# A minibinder for a bacterial cytoplasmic protein, one question at a time

The target is a cytoplasmic protein from Bacteria, and the binder is a minibinder of 63 residues.

Target sequence: MVVGVMELHFALIDNDSLKQKRSVVKRIVHRCRNNFNVSVAEVEDQDFTDRATIGVVAVGNDARYIGGLLDKLEGFVDRLALAELLDAPKTIERY

Starting binder sequence, the first template: SLEELKNMSPDELKDFVDKLQDEVGNDSLEEEVDSLDIDDEDDRKRYIAFAIIFLILLKKKNQ

Modelled complex:
Amino acid sequence: MVVGVMELHFALIDNDSLKQKRSVVKRIVHRCRNNFNVSVAEVEDQDFTDRATIGVVAVGNDARYIGGLLDKLEGFVDRLALAELLDAPKTIERY
Amino acid sequence: SLEELKNMSPDELKDFVDKLQDEVGNDSLEEEVDSLDIDDEDDRKRYIAFAIIFLILLKKKNQ
């Protein structure tokens, strides 16, 4: 069993509406769930208007496949440009 | 631990995820988990992924 974990760190530049931040995050989360076989949720910074931290977990049998999946997901959210992607650290472990 | 998740029976994994859902209370994850079939191989991997993300949420909440 291979487990990949990625944290997506976003900035919402010049945003001061918590409602708008939560709407943007919801759109990112739903787009990720609908396009990739992953679990995804906002995991930190829930009360900040200008930043978001979204956790992504993928489970599979092949570390190269899981690494490629997370890399594709990172590129996908970066191209969406719903918020500015600052960083996407990843860890991939076999169990 | 993650090794324990790997070795759980379908019923054990479902019970564990249900307990984590009750502790975290993330409505959108709960709706998606409820639509999964634990006996399907692809859905089982998604159950494990949900267990892991709930554990991450609990760990951050306890900090």

Every structure, contact and binding effect described here is a computational prediction, not a measurement.

## I53->M

Would the binder bind better or worse after I53->M, a mutation in its helix 4? Better, the model predicts, so M53 joins the template. The starting design has no placement on the target that can be trusted, so there are no old contacts to compare. With M53 the pose settles, and the side chain rests against the target's V43, G55, V56 and V57. Both residues are nonpolar, so greasiness alone cannot be the difference; perhaps the longer, unbranched methionine suits this patch better.

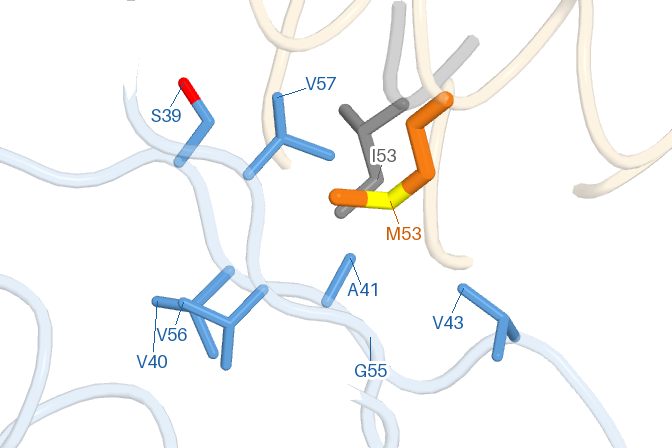
Close-up of I53->M, with the old side chain in gray, the new one in orange and the target's S39, V40, A41, V43, G55, V56 and V57 in blue. Each close-up shows one of several predicted models, with close polar atoms joined by dashes; the description keeps to bonds found in a majority of the models.

## K6->L

Would you tell me whether K6->L, in the binder's helix 1, is a gain or a loss for binding? Seemingly neither; the prediction is a wash, and the template keeps K6. Lysine lies against the target's M1, and leucine does the same. The likely reason is that the long carbon chain of lysine can already cover a nonpolar neighbor, so leucine brings nothing new.

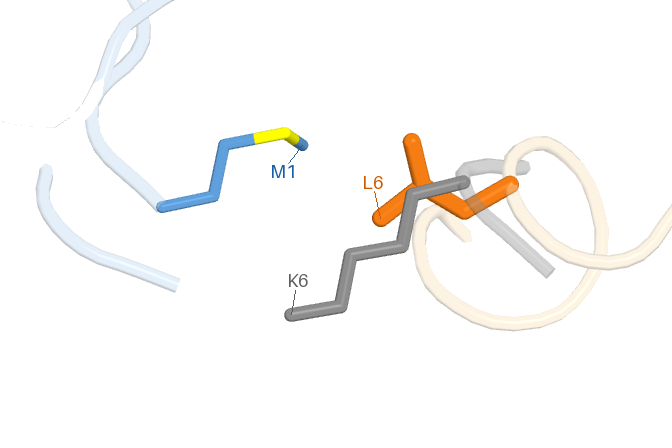
Close-up of K6->L beside the target's M1.

## L29->F, E31->D, R46->K, L57->F

A quick one: do L29->F and E31->D in helix 3, together with R46->K and L57->F in helix 4, make the binder bind better? No, it is predicted to bind worse, and the template stands. In the template, L29 packs against the target's A41 and L57 against its V43, while the side chain of R46 hydrogen-bonds to the backbone of the target's R33 and F36. E31 has no steady partner. The mutated binder has no dependable pose, so its contacts cannot say which change hurts. Larger rings at two packed positions may be hard to fit, but that is only an inference.

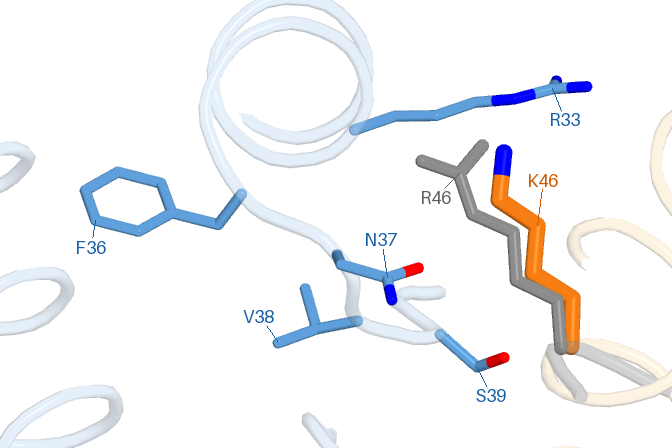
Close-up of R46->K, the variant laid onto the earlier design's pose, with the target's R33, F36, N37, V38 and S39.

## R46->K

After R46->K alone, is the binding to the target going down? No, it is predicted to stay level, and the template keeps R46. That is striking, because K46 gives up the hydrogen bonds to the backbone of the target's R33 and F36, as well as one from the binder's own backbone to the target's S39. It only grazes R33, N37 and V38. Elsewhere there is some exchange: the binder's K6 now hydrogen-bonds to the backbone of the target's Y95, and S28 to R33, while S28 leaves E42 and M53 leaves V43. These gains may offset the losses. The positive charge, at least, is kept.

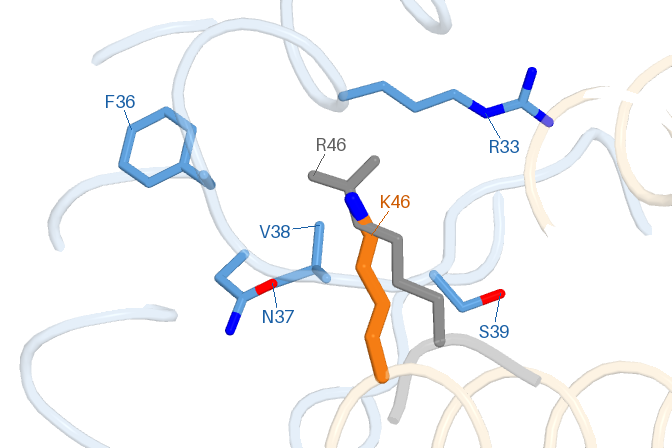
Close-up of R46->K with the target's R33, F36, N37, V38 and S39.

## A49->Y

What is the best estimate for A49->Y, in helix 4: does it strengthen, weaken or preserve binding? It weakens it, by this prediction, and A49 stays in the template. The small alanine sits against the target's V57. With tyrosine there, the model no longer finds a pose it can stand behind. The plainest inference is size: a bulky aromatic ring probably has too little room where a methyl group fitted.

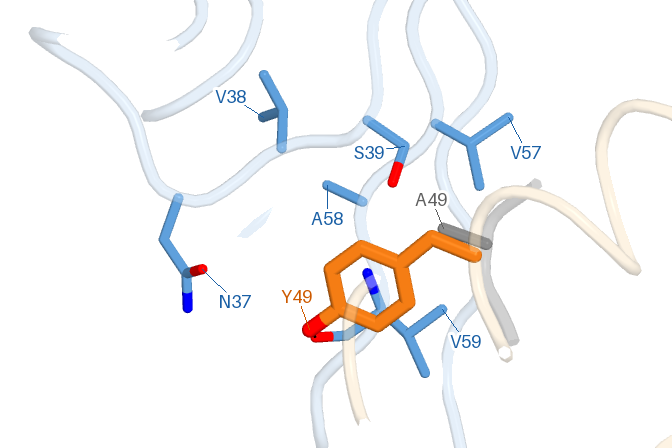
Close-up of A49->Y with the target's N37, V38, S39, V57, A58 and V59.

## A49->G

With A49->G, does the binder become less sticky toward the target? No, it is predicted to become much stickier, and G49 enters the template. On paper the residue itself does less: alanine's packing on the target's V57 gives way to light touches on S39, V57 and V59. Meanwhile the binder's R46 gains packing on the target's V38. Glycine has no side chain, so the likely benefit is the space it frees, which is in keeping with tyrosine's poor showing at the same spot.

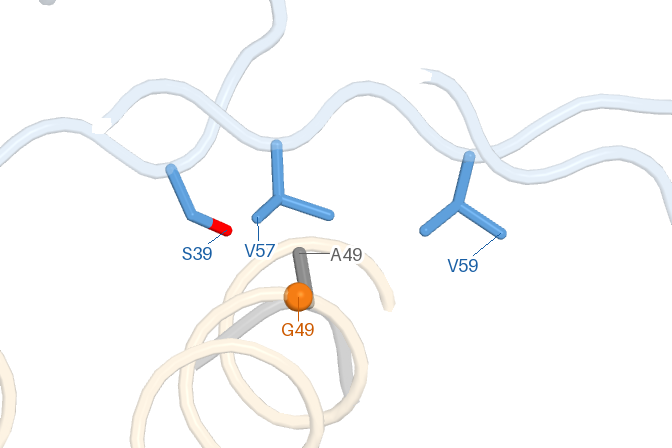
Close-up of A49->G with the target's S39, V57 and V59.

## K6->L, E32->W, K60->Q

Would the binder bind better or worse after K6->L in helix 1, E32->W in helix 3 and K60->Q in helix 4? Far worse, by prediction, and none of the three is kept. In the template, E32 forms a salt bridge with the target's R33 and packs on its A41, while K60 forms salt bridges with the target's E7 and E44. Tryptophan and glutamine are both uncharged, so neither can keep those pairings. That is a reasonable suspicion, though without a reliable pose the blame cannot be divided. K6->L made little difference by itself in an earlier template.

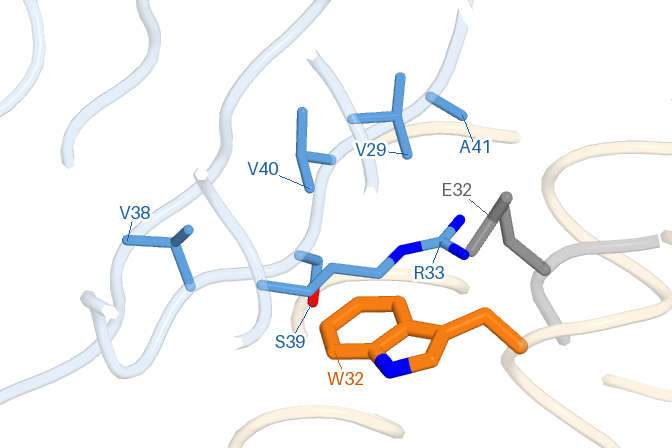
Close-up of E32->W with the target's V29, R33, V38, S39, V40 and A41.

## K60->R

Is K60->R, in helix 4, a gain or a loss for binding, in your view? Seemingly neither; the predicted binding is about the same, and K60 remains. The salt bridges with the target's E7 and E44 are there before and after. Lysine and arginine both carry a positive charge, which is probably what this acidic pair asks for.

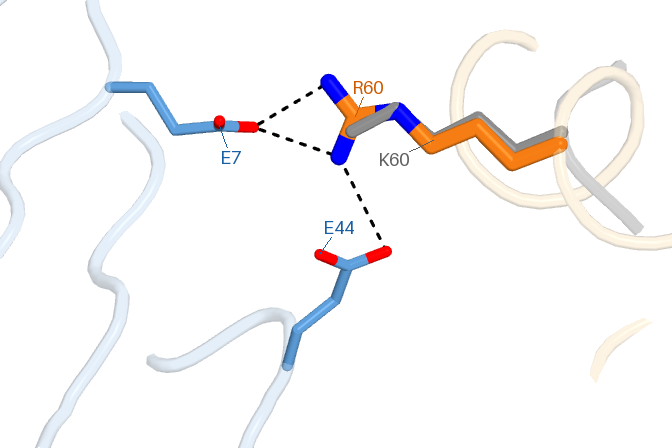
Close-up of K60->R with the target's E7 and E44.

## E31->A

Does E31->A, in helix 3, make the binder bind the target better? No, binding is expected to stay about the same, so the template does not change. E31 only brushes the target's K26, and A31 has no steady contact at all. Opposite charges could in principle attract here, but so slight a contact probably contributes little.

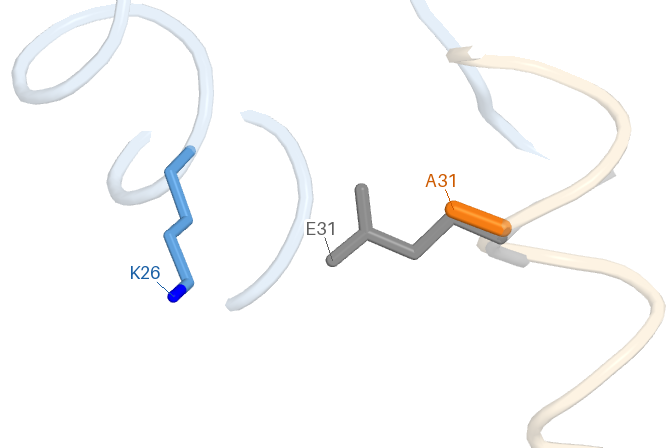
Close-up of E31->A with the target's K26.

## N26->D, S28->N, E32->D

If N26->D in a loop is joined by S28->N and E32->D in helix 3, is the binding going down? Yes, far down, the model predicts, and the template is unchanged. N26 had hydrogen-bonded to the backbone of the target's V43 and to its Q46; D26 holds nothing steadily. N28 merely skims R33, where S28 had packed on E42. D32 loses both the salt bridge with R33 and the packing on A41. Aspartate keeps the negative charge of glutamate, so its shorter reach may be the trouble. New packing by the binder's M53 on A41 and K60 on E44 does not make up for it.

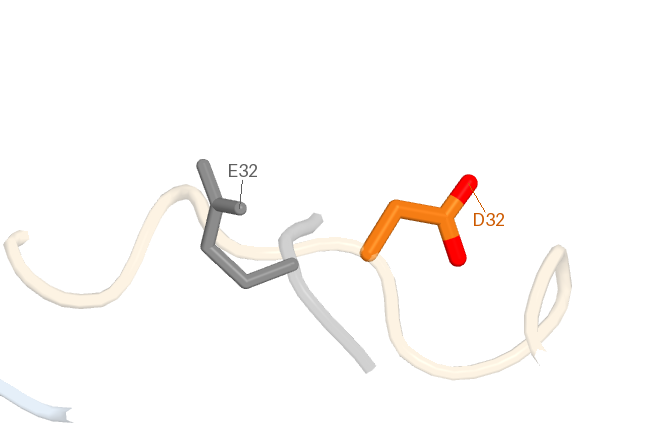
Close-up of E32->D, the old binder laid onto the new pose, with no target residue close enough to be drawn.

## N26->S, K45->H, L57->Y

What is the best estimate for N26->S in the loop with K45->H and L57->Y in helix 4: stronger, weaker or preserved? Much weaker, by this prediction, and the template stays put. H45 still packs on the target's V59, and Y57 on its V43. S26, however, loses the hydrogen bonds that N26 made to V43's backbone and to Q46. Serine is polar but shorter, so it may not reach. The binder's S28 and E32 also lose their packing on E42 and A41, so N26->S is a suspect rather than a proven cause.

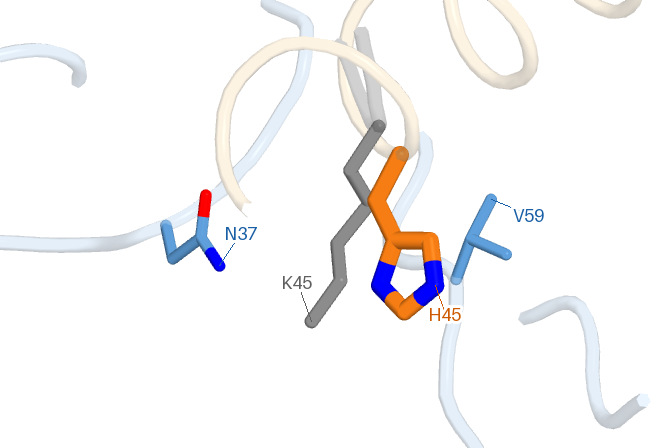
Close-up of K45->H with the target's N37 and V59.

## E31->Q, G49->S, M53->V

With E31->Q in helix 3 and G49->S and M53->V in helix 4, does the binder become less sticky? Yes, much less sticky, by prediction, and the template keeps all three of its residues. M53 had packed on the target's S39, V43, G55, V56 and V57, while G49 lay lightly against S39, V57 and V59. The variant yields no pose worth reading, so its contacts cannot settle the matter. Serine is larger than glycine and valine shorter than methionine; either could disturb the fit, as an inference.

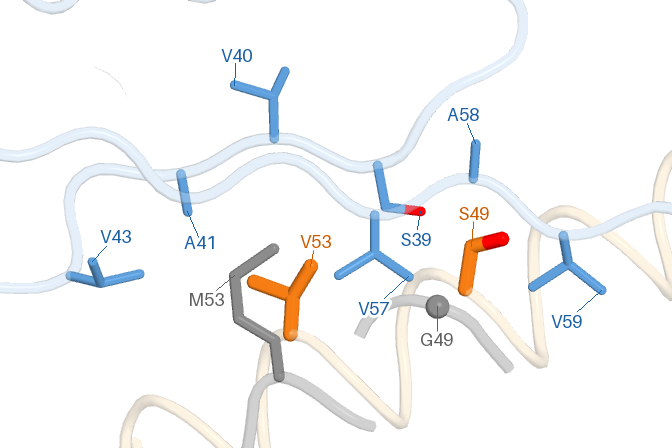
Close-up of M53->V and G49->S with the target's S39, V40, A41, V43, V57, A58 and V59.

## D42->L

Would D42->L, at helix 4, leave the binder binding better or worse? Neither; it should be similar, and D42 stays in the template. Aspartate scarcely meets the target's N37, whereas leucine packs on it. More contact, yet no predicted gain: a nonpolar side chain against a polar asparagine is probably not a rewarding match.

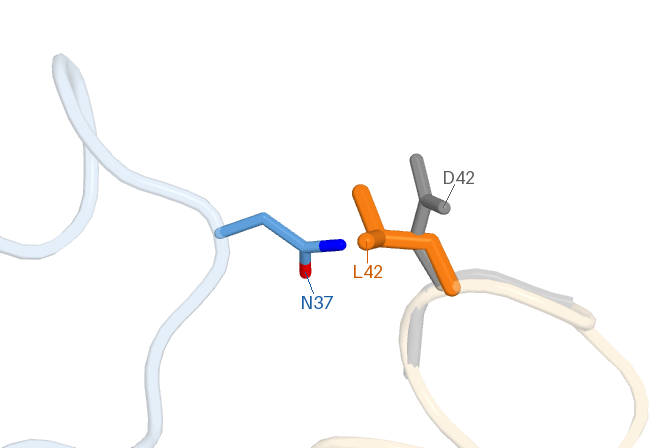
Close-up of D42->L with the target's N37.

## L29->M, K45->E, I52->L, L57->A

Is the candidate with L29->M in helix 3 and K45->E, I52->L and L57->A in helix 4 a gain or a loss? Seemingly a loss, as predicted, and the template holds. M29 still packs on the target's A41 and V43, and L52 on V3 and V57. E45 trades packing on V59 for a hydrogen bond to N37. A57 loses V43 altogether, probably because alanine is too short. The binder's N26 also shifts its hydrogen bonding from V43 and Q46 to the backbone of E42. Which change matters most remains open.

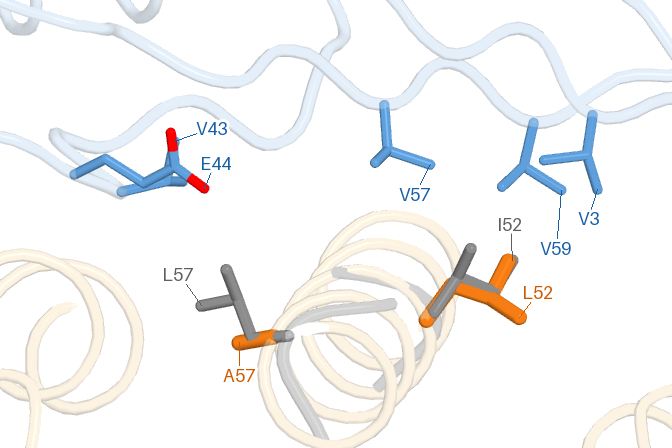
Close-up of I52->L and L57->A with the target's V3, V43, E44, V57 and V59.

## L2->P, N26->D, R46->H, F50->L

Do L2->P in helix 1, N26->D in the loop, and R46->H and F50->L in helix 4 make the binder bind better? No, it is predicted to bind far worse, and the template is kept. P2 still packs on the target's Y95. D26 again loses the bonds to V43's backbone and Q46. H46 keeps its packing on V38 and gains a hydrogen bond to N37, but drops those to the backbone of R33, F36 and V38. L50 no longer packs on S39 and V40. Histidine is shorter than arginine, which may explain its lost bonds, but not necessarily the whole result.

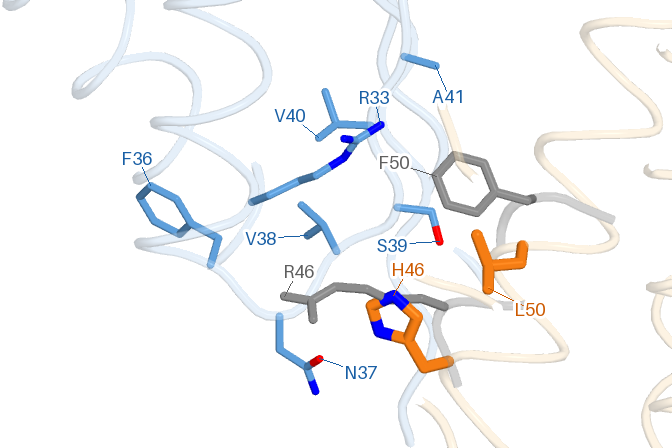
Close-up of R46->H and F50->L with the target's R33, F36, N37, V38, S39, V40 and A41.

## F16->Y, L29->I, E30->Q, K60->R

After F16->Y in helix 2, L29->I and E30->Q in helix 3, and K60->R in helix 4, is the binding going down? No, it is predicted to go up instead, and all four mutations enter the template. Yet the mutated positions look much as before: I29 packs on the target's A41 and V43, R60 keeps its salt bridges with E7 and E44, and residues 16 and 30 touch nothing steadily. The new contacts come from unchanged binder residues: E31 pairs with K26, E32 packs on V29, and D42 hydrogen-bonds to N37. The contacts do not show which mutation brings this about.

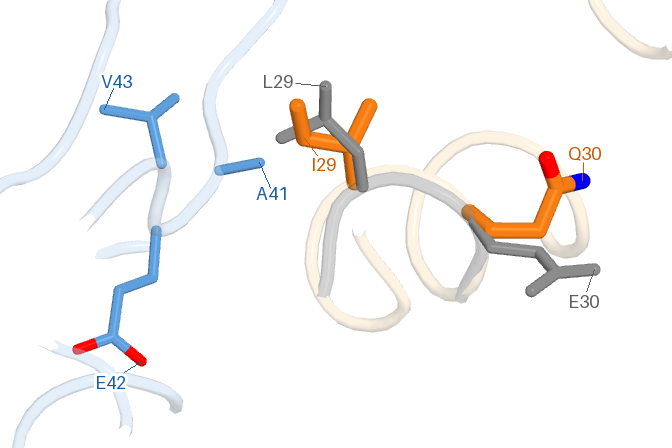
Close-up of L29->I and E30->Q with the target's A41, E42 and V43.

## F50->A, I52->V, M53->Q

What is the best estimate for F50->A, I52->V and M53->Q, all in helix 4? Together they strengthen binding, by this prediction, and all three are carried forward. A50 gives up packing on the target's V40 and just touches S39. V52 still packs on V3 and V57. Q53 keeps G55 and V57 and adds hydrogen bonds to S39 and to the backbone of G55. Glutamine is long yet polar, so it can plausibly pack and bond at once. Around it, the binder's K6 gains packing on Y95, while N26 exchanges V43 and Q46 for the backbone of E42. The credit belongs to the group.

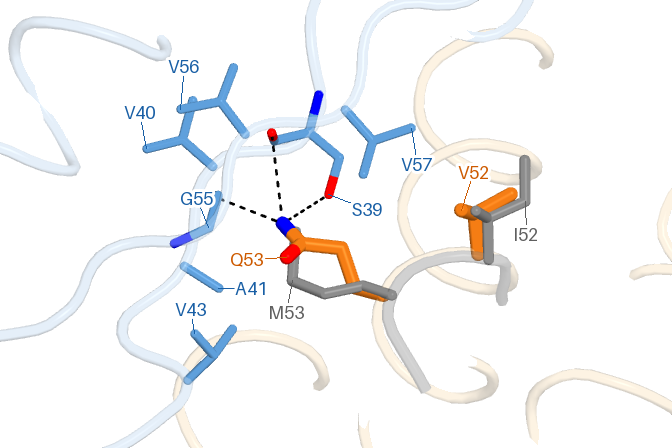
Close-up of M53->Q and I52->V with the target's S39, V40, A41, V43, G55, V56 and V57.

## S28->W, E32->Q, D42->F, Q53->N

With S28->W and E32->Q in helix 3 and D42->F and Q53->N in helix 4, does the binder become less sticky? Yes, far less, the model predicts, and the template survives intact. S28 had packed on the target's A41 and E42 and bonded to E42's backbone. E32 had a salt bridge with R33 and hydrogen bonds to S39 and to V40's backbone. D42 had bonded to N37 through its own backbone, and Q53 to S39 and G55. The variant has no trustworthy pose to set beside this. Glutamine lacks the charge to pair with R33, which is one likely cost among several.

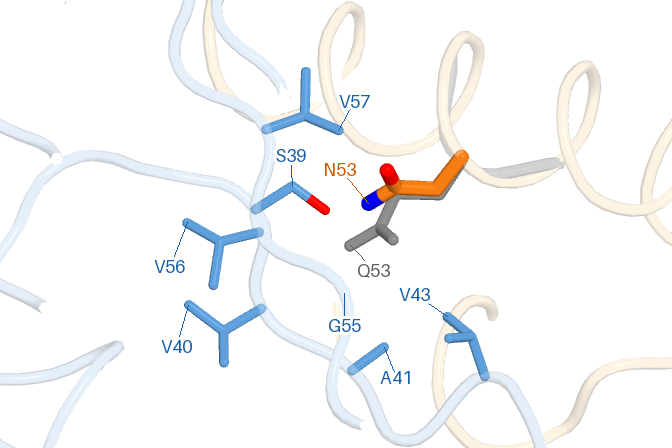
Close-up of Q53->N, the variant laid onto the earlier design's pose, with the target's S39, V40, A41, V43, G55, V56 and V57.

## The design that remains

The overall best is the template carrying Y16, I29, Q30, G49, A50, V52, Q53 and R60, and its predicted binding is far better than the starting design's.

Final binder sequence: SLEELKNMSPDELKDYVDKLQDEVGNDSIQEEVDSLDIDDEDDRKRYIGAAVQFLILLKRKNQ

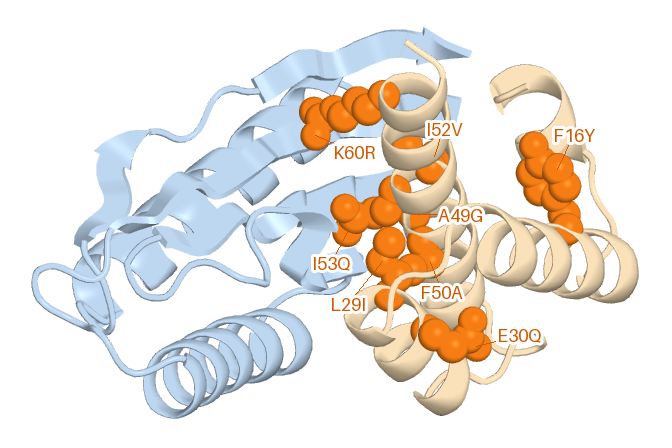
The whole final complex, with the target in pale blue, the binder in pale orange and the side chains that differ from the start as orange spheres.

## What this target wants from a binder

What do the predictions favor? First, charge matched to charge. Position 60 wants a positive side chain for the target's E7 and E44, and lysine and arginine serve equally well. Position 32 appears to want glutamate, facing R33; tryptophan, aspartate and glutamine all appear in much weaker candidates, though never alone.

Second, a close fit along helix 4. Position 49 gives the clearest lesson, since two mutations were tried there singly: glycine is strongly favored over alanine, and tyrosine is disfavored. Position 53 seems to like a long, unbranched side chain. Methionine improves on isoleucine by itself, and glutamine arrives with a further gain, while valine and asparagine appear only in losing groups. Position 52 should stay nonpolar against V3 and V57, and leucine at 57 suits V43; phenylalanine, tyrosine and alanine there all sit in weaker candidates.

Third, polar partners for exposed backbone. Asparagine at 26 looks worth keeping, since every candidate that replaces it is far weaker, though always with other changes. Serine at 28 and arginine at 46 also make such bonds in the final model, but lysine at 46 is tolerated.

Some positions are forgiving: in the templates where they were tried alone, K6->L, E31->A and D42->L change little. What to avoid, then, is bulk at 49, loss of charge at 32 or 60, and casual replacement of N26. Where mutations came together, these remain suspicions to test one at a time.